# Side-chain replacements in a minibinder against a phage tail spike protein

The target was the Peptidase S74 domain of the probable tail spike protein from Klebsiella phage 0507-KN2-1.

Target sequence: SDVHYKMDIVELNDAEIECAKACAKLYRRYKLKTAVAIKGEDGARYHVGTIAQLVMQAFTDAGLDWTKYGIITYESWEASDAVVETVGAVYDEEGNELVPETIMVVTPAKEAGEIYMVRYDEFNSFVMAGQEARLQALEEK

Starting binder: ERLLIRIAEGMSQVNQAALMRRLLRYFPDDRELRRWYRRILDAAESDDREAIRAFTRRFVPFIRAFIRLVRRRARRRARRQ

Folding the sequences together gives this model.
């Protein structure tokens, strides 16, 4: 992207390259819990990606502060109460249902929570830089 | 009729699916409901939170309009009888 919108443009340093090499080992196969809850265990699909907490540990192990990088993002939220409403069915004289029973507007109770996420475009670019360094080292042999 | 439908922008994916399964029991052949249900199942395979929020923002107006239309039609039929 455009150089006019960027500052402090430098090559990755040695610690960043070593961290990137470690991150290459952190790809995993997994299922999403929401997909399992909705589609069942057999219906939920496998995904290949990484785990934010493993990436955070790799940065820490390399002596880097992961909070300084856009590779990991974070959100949090406060608890909220559930909202539930029910409505009875409406029938005609012949017993045919005209309006469905129990159309509920459900806003589930939310516990306070937080989530760490990975920006995959940045993570994958980082990993690729580490792999380029590996390839260069091999080519120099 | 005391149905008050308040569908918040943050309606969870689990609750979206549950609502659609309930509506499809009453309207099993409705093409738009089935189309949206498929979209919900596809969205459940995403971990892109912004994409999920954008999907929910489109789903909420649809489902509110659908429910209002169904109730309006049922009220007209009840009055004719």
């Amino acid at each position: 992207s455009d150089v006019h919108y960027k500052m402090d443009i430098v090559e990755l340093n040695d610690a960043e390259i070593e961290c990137a090499k470690a991150c290459a080992k952190l790809y995993r196969r997994y299922k999403l819990k929401t997909a399992v809850a909705i589609k069942g265990e057999d219906g939920a699909r496998y995904h290949v990606g990484t785990i934010a907490q493993l990436v955070m540990q790799a940065f820490t192990d390399a002596g880097l502060d992961w909070t300084k990088y856009g590779i990991i993002t974070y959100e949090s939220w406060e608890a909220s109460d559930a909202v539930v409403e029910t409505v009875g069915a409406v029938y005609d004289e012949e017993g045919n249902e005209l309006v469905p029973e129990t159309i509920m507007v459900v806003t589930p109770a939310k516990e306070a929570g937080e989530i760490y996420m990975v920006r995959y475009d940045e993570f994958n670019s980082f990993v690729m830089a580490g792999q380029e360094a590996r390839l260069q080292a091999l080519e120099e042999k | 009729e005391r149905l008050l439908i308040r569908i918040a922008e943050g309606m969870s994916q689990v609750n979206q699916a549950a609502l659609m399964r309930r509506l499809l029991r009453y309207f099993p052949d409705d093409r738009e409901l089935r189309r949206w249900y498929r979209r919900i199942l596809d969205a459940a395979e995403s971990d892109d939170r912004e994409a999920i929020r954008a999907f929910t923002r489109r789903f909420v107006p649809f489902i509110r309009a659908f429910i209002r239309l169904v109730r309006r039609r049922a009220r007209r039929r009840a009055r004719r009888q």

All structures and outcomes here were computed, and none was checked by experiment.

## Step 1

The replacements R49->Y, R77->W and A78->M, all in helix 3, left predicted binding about level with the starting template. Tyrosine kept the arginine's packing against target E75, I115 and M117 and added W77, but the pose shifted and the salt bridges from binder positions 49 and 53 to E75 disappeared. W77 and M78 of the binder scarcely engaged the target. New backbone hydrogen bonds from binder L3 may have offset the losses.

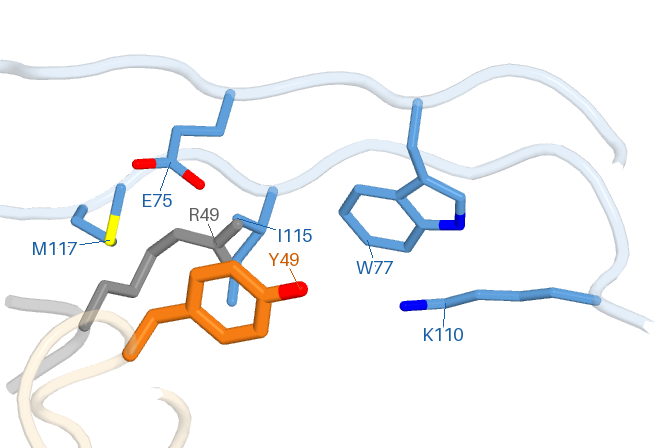
R49->Y, with the old side chain in gray, the new one in orange, and target E75, W77, K110, I115 and M117 in blue. In every panel, a dashed line is a polar contact in that particular model; the text counts only contacts that most of the models share.

## Step 2

With R6->D in strand 1 and R71->V in helix 3, the design ranked far lower. R6 had only grazed target V105, whereas R71 had rested against target V87 and V99. The shorter valine may have lost that reach, but the binder could not be placed reliably, so the cause remained open.

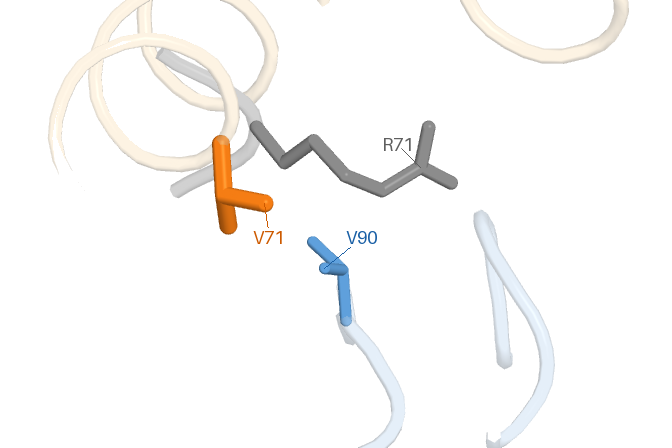
R71->V near target V90, with the old binder overlaid on the new pose.

## Step 3

The predicted effect of R49->V and R77->T, both in helix 3, was neutral. Valine gave up the salt bridge to target E75 but still met the nonpolar I115 and M117, while position 77 stayed at the fringe of target L98. Again, the charge at binder position 49 appeared dispensable.

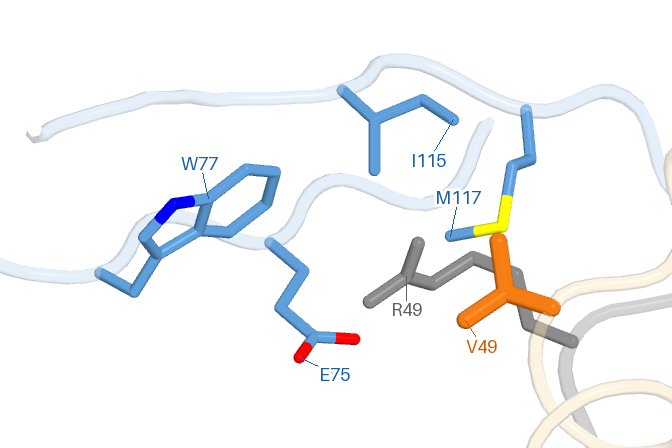
R49->V among target E75, W77, I115 and M117.

## Step 4

Combining I5->V and R6->E in strand 1 with N15->E in helix 1 hardly changed the ranking. V5 brushed target T102 through V105, E6 settled against target V105, and position 15 stayed out of contact. Since glutamate was tolerated, negative charge at position 6 seemed insufficient to explain step 2.

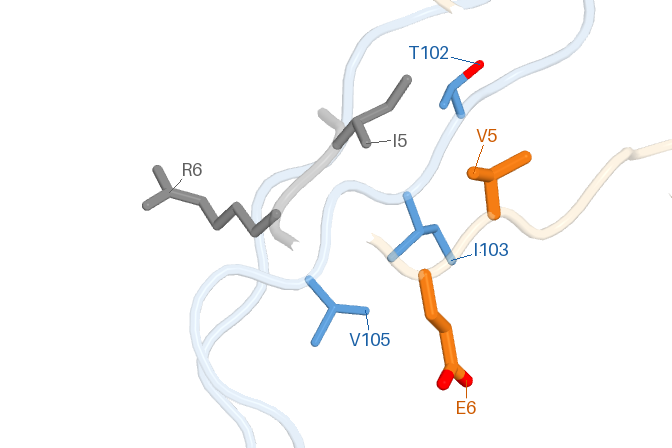
I5->V and R6->E beside target T102, I103 and V105, with the old binder superimposed on the new pose.

## Step 5

After N15->W, R22->Q and R53->Y, predicted binding was essentially unchanged. In helix 3, tyrosine traded the salt bridge to target E75 for a hydrogen bond, so a neutral donor apparently could serve there. Neither helix 1 position, 15 or 22, held a contact before or after.

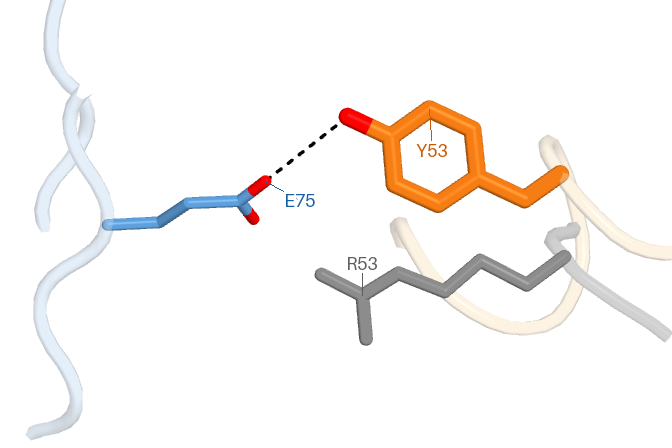
R53->Y next to target E75.

## Step 6

The design carrying I5->Y and V70->F ranked alongside the template. In strand 1, isoleucine had skimmed target V105; in a shifted pose, tyrosine lay against target E101 and T102 and hydrogen-bonded to the E101 backbone. F70 in helix 3 found no partner. The added contacts brought no evident advantage.

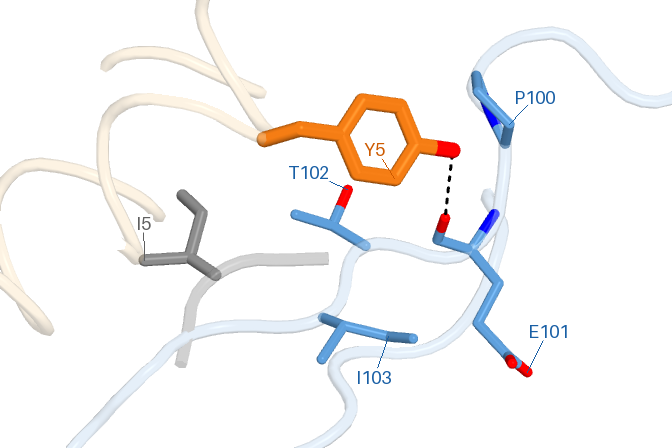
I5->Y with target P100 through I103, the old binder overlaid on the new pose.

## Step 7

Together, I7->V, Y26->F and A44->F were predicted to destabilize the complex severely. No dependable pose emerged. In the template, loop residue I7 had lightly met target V105, Y26 had been free of the target, and A44 in helix 2 had sat against target A35. A phenyl ring plausibly did not fit where a methyl group had, although that replacement was not isolated.

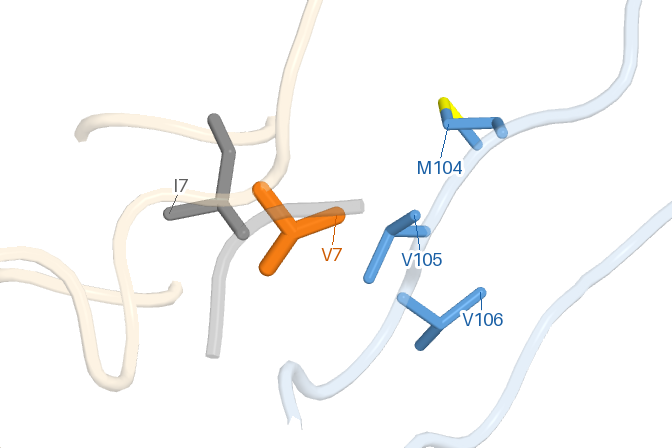
I7->V near target M104, V105 and V106, with the old binder laid over the new pose.

## Step 8

I7->M, R49->L and A74->M had no appreciable net effect on predicted binding. As the pose moved, M7 reached target V83 and T107, and M74 in helix 3 kept target L98 while exchanging V99 for V90. Of the arginine's target partners, L49 retained only M117. Gains by the flexible methionines may have balanced that loss.

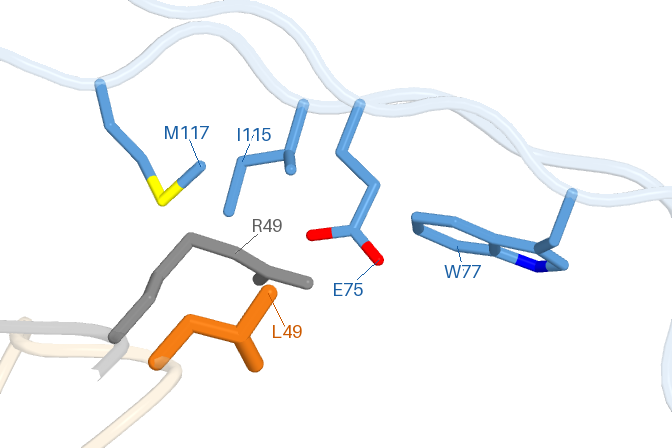
R49->L with target E75, W77, I115 and M117.

## Step 9

The ranking held steady with N15->W, R22->H and R71->M. The helix 1 positions again made no lasting contact. In an altered pose, position 71 left target V87 and V99 for T102, and binder I5 paired with the backbone of target V105. Arginine thus seemed replaceable at 71, at least by another long side chain.

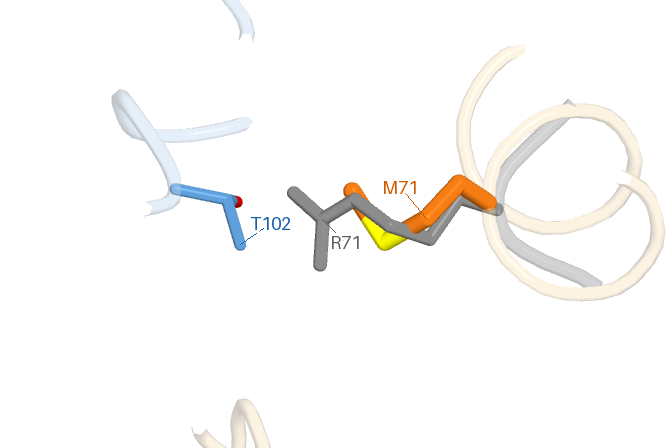
R71->M beside target T102, with the old binder superimposed on the new pose.

## Step 10

Predicted binding was weaker with R2->W, N15->I and L41->D. Previously unengaged, loop position 2 now leaned on target E101 and I103, while I15 found no partner. L41 in helix 2 had grazed target I38 and K39; aspartate formed a salt bridge with K39, and the pose shifted. These seemingly useful contacts did not explain the decline.

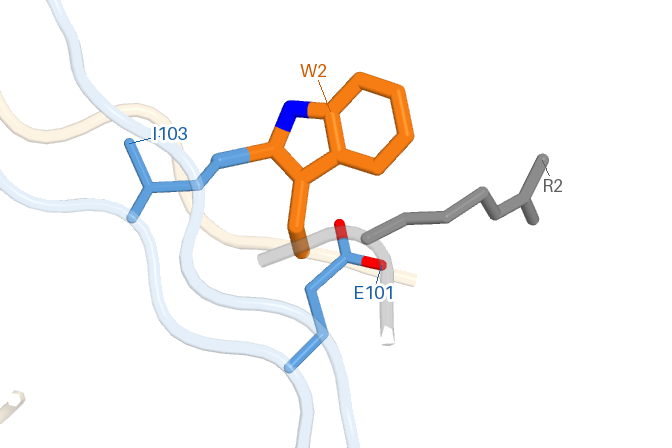
R2->W against target E101 and I103, with the old binder overlaid on the new pose.

## Step 11

S12->V, A44->F and A74->S had a strongly negative predicted effect. The binder's placement became uncertain. Loop residue S12 had lacked a stable contact, and A74 had faced target L98 and V99, a nonpolar setting less suited to serine. Because A44->F also appeared in step 7, crowding against target A35 was the leading suspect.

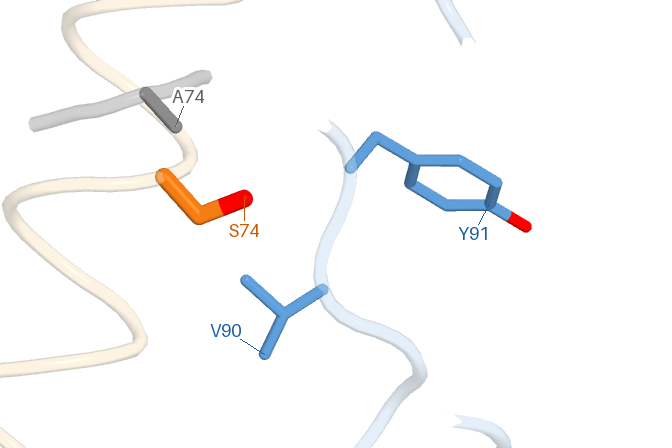
A74->S near target V90 and Y91, with the old binder laid over the new pose.

## Step 12

With L4->R, N15->P and Y26->R, the design ranked higher and became the template. None of the old residues had steadily touched the target. In helix 1, P15 now met target V105, while R26 lay along target E97 and P100 and hydrogen-bonded to the E97 backbone. R4 in strand 1 remained unengaged. Arginine's length and hydrogen-bond donors plausibly suited that target loop, though no single replacement could be credited.

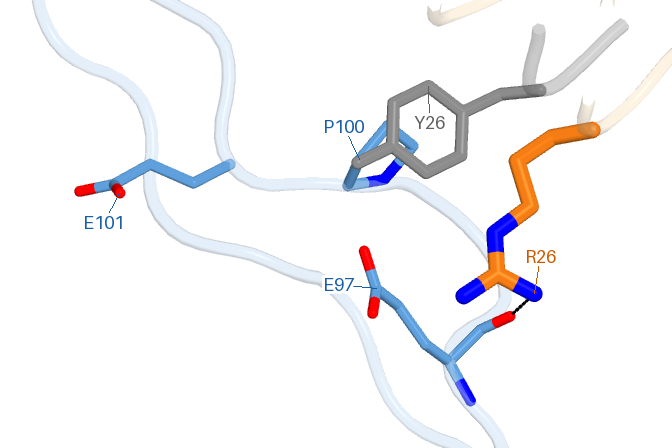
Y26->R beside target E97, P100 and E101.

## Step 13

The variant with S12->M, R21->I and I63->W was predicted to bind far more weakly than the new template. There, loop residue S12 had contacted target P108, R21 in helix 1 had hydrogen-bonded to the target I38 backbone, and I63 in helix 3 had touched target M104. Isoleucine's side chain cannot donate that bond, and the other replacements added bulk. Without a trustworthy pose, either explanation was conjecture.

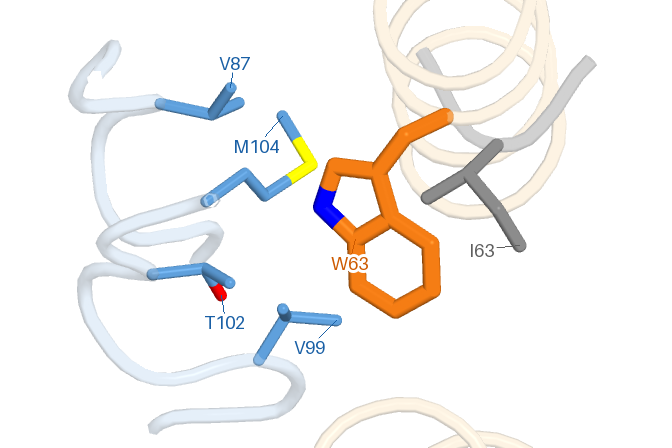
I63->W among target V87, V99, T102 and M104, with the old binder overlaid on the new pose.

## Step 14

P15->E and Q16->D in helix 1 were predicted to stabilize the complex, and both were carried forward. The proline's contact with target V105 vanished, and neither acidic residue engaged the target. Instead the pose shifted, bringing binder I7 onto target V106 and binder A74 onto target V90. The benefit was probably indirect, and glutamate at 15 had brought no evident gain in step 4.

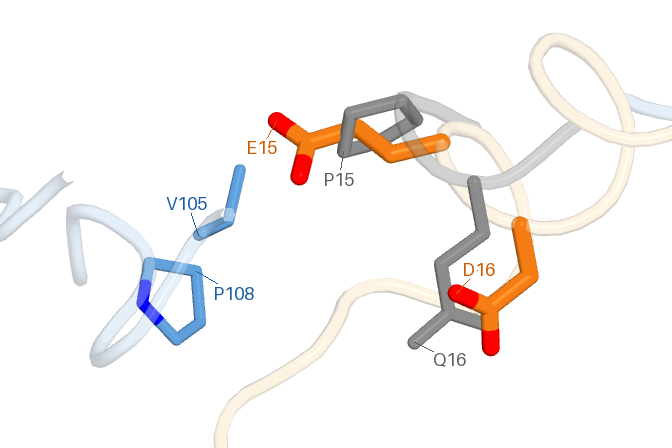
P15->E and Q16->D with target V105 and P108.

## Step 15

Predicted binding was slightly stronger after E1->G, I7->A and Q13->L, which entered the template. A7 kept the contact with target V106 and added a backbone hydrogen bond to V105, perhaps because a smaller side chain let the chains approach. L13 in helix 1 rested on target T34 as glutamine had, and the terminal G1 just reached target P100.

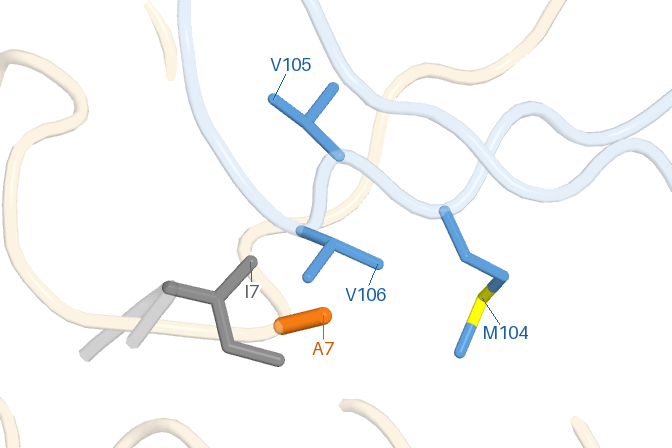
I7->A beside target M104, V105 and V106, with the old binder superimposed on the new pose.

## Step 16

The strand 1 replacements I5->V and R6->S ranked lower, and the template was retained. I5 had nestled against target T102 and M104 and paired with the backbone of I103 and V105, while R6 had only skimmed V105. In the shifted pose, both new residues lay by target I115, and binder R49 lost its packing there and on M117. I5->V had been tolerated in step 4, possibly because the starting strand had no such pairing to lose.

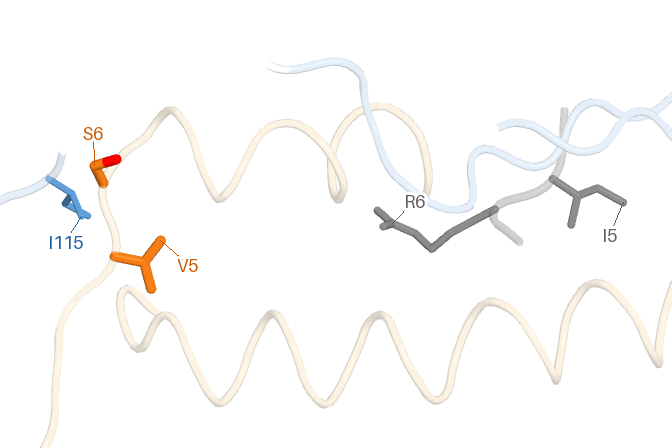
I5->V and R6->S near target I115, with the old binder overlaid on the new pose.

## The resulting design

The best design came from step 15 and carried E1->G, L4->R, I7->A, Q13->L, N15->E, Q16->D and Y26->R. It ranked far higher than the start, with moderate confidence in its predicted interface.

Final binder: GRLRIRAAEGMSLVEDAALMRRLLRRFPDDRELRRWYRRILDAAESDDREAIRAFTRRFVPFIRAFIRLVRRRARRRARRQ

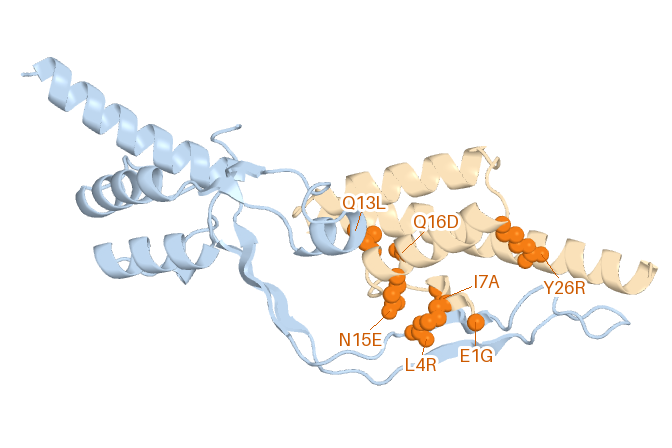
The final complex, with the target in pale blue, the binder in pale orange, and side chains that differ from the start as orange spheres.

## What the predictions favored

The predictions favored backbone pairing between binder L3, I5 and A7 and target E101, I103 and V105, with nonpolar side chains covering the neighboring target residues. Preferred designs also had a long hydrogen-bond donor at binder position 26 and acidic residues at 15 and 16, although none was tested alone.

On the target's helical patch, nonpolar binder residues at 13, 14, 17, 41 and 44 covered T34, A35, I38 and K39. Binder E45, never varied, engaged target K39, R45 and H47. In helix 3, R49 and R53 paired with target E75, but hydrophobic residues at 49 and tyrosine at 53 were tolerated. Binder R71, A74 and R75 covered target V87, V90 and L98, with methionine acceptable at 71 or 74.

The clearest thing to avoid was bulk at binder position 44. Less certainly, the predictions disfavored combinations that put aspartate at 41, shortened 6 together with 5 or 71, or enlarged 12 and 63 while removing R21.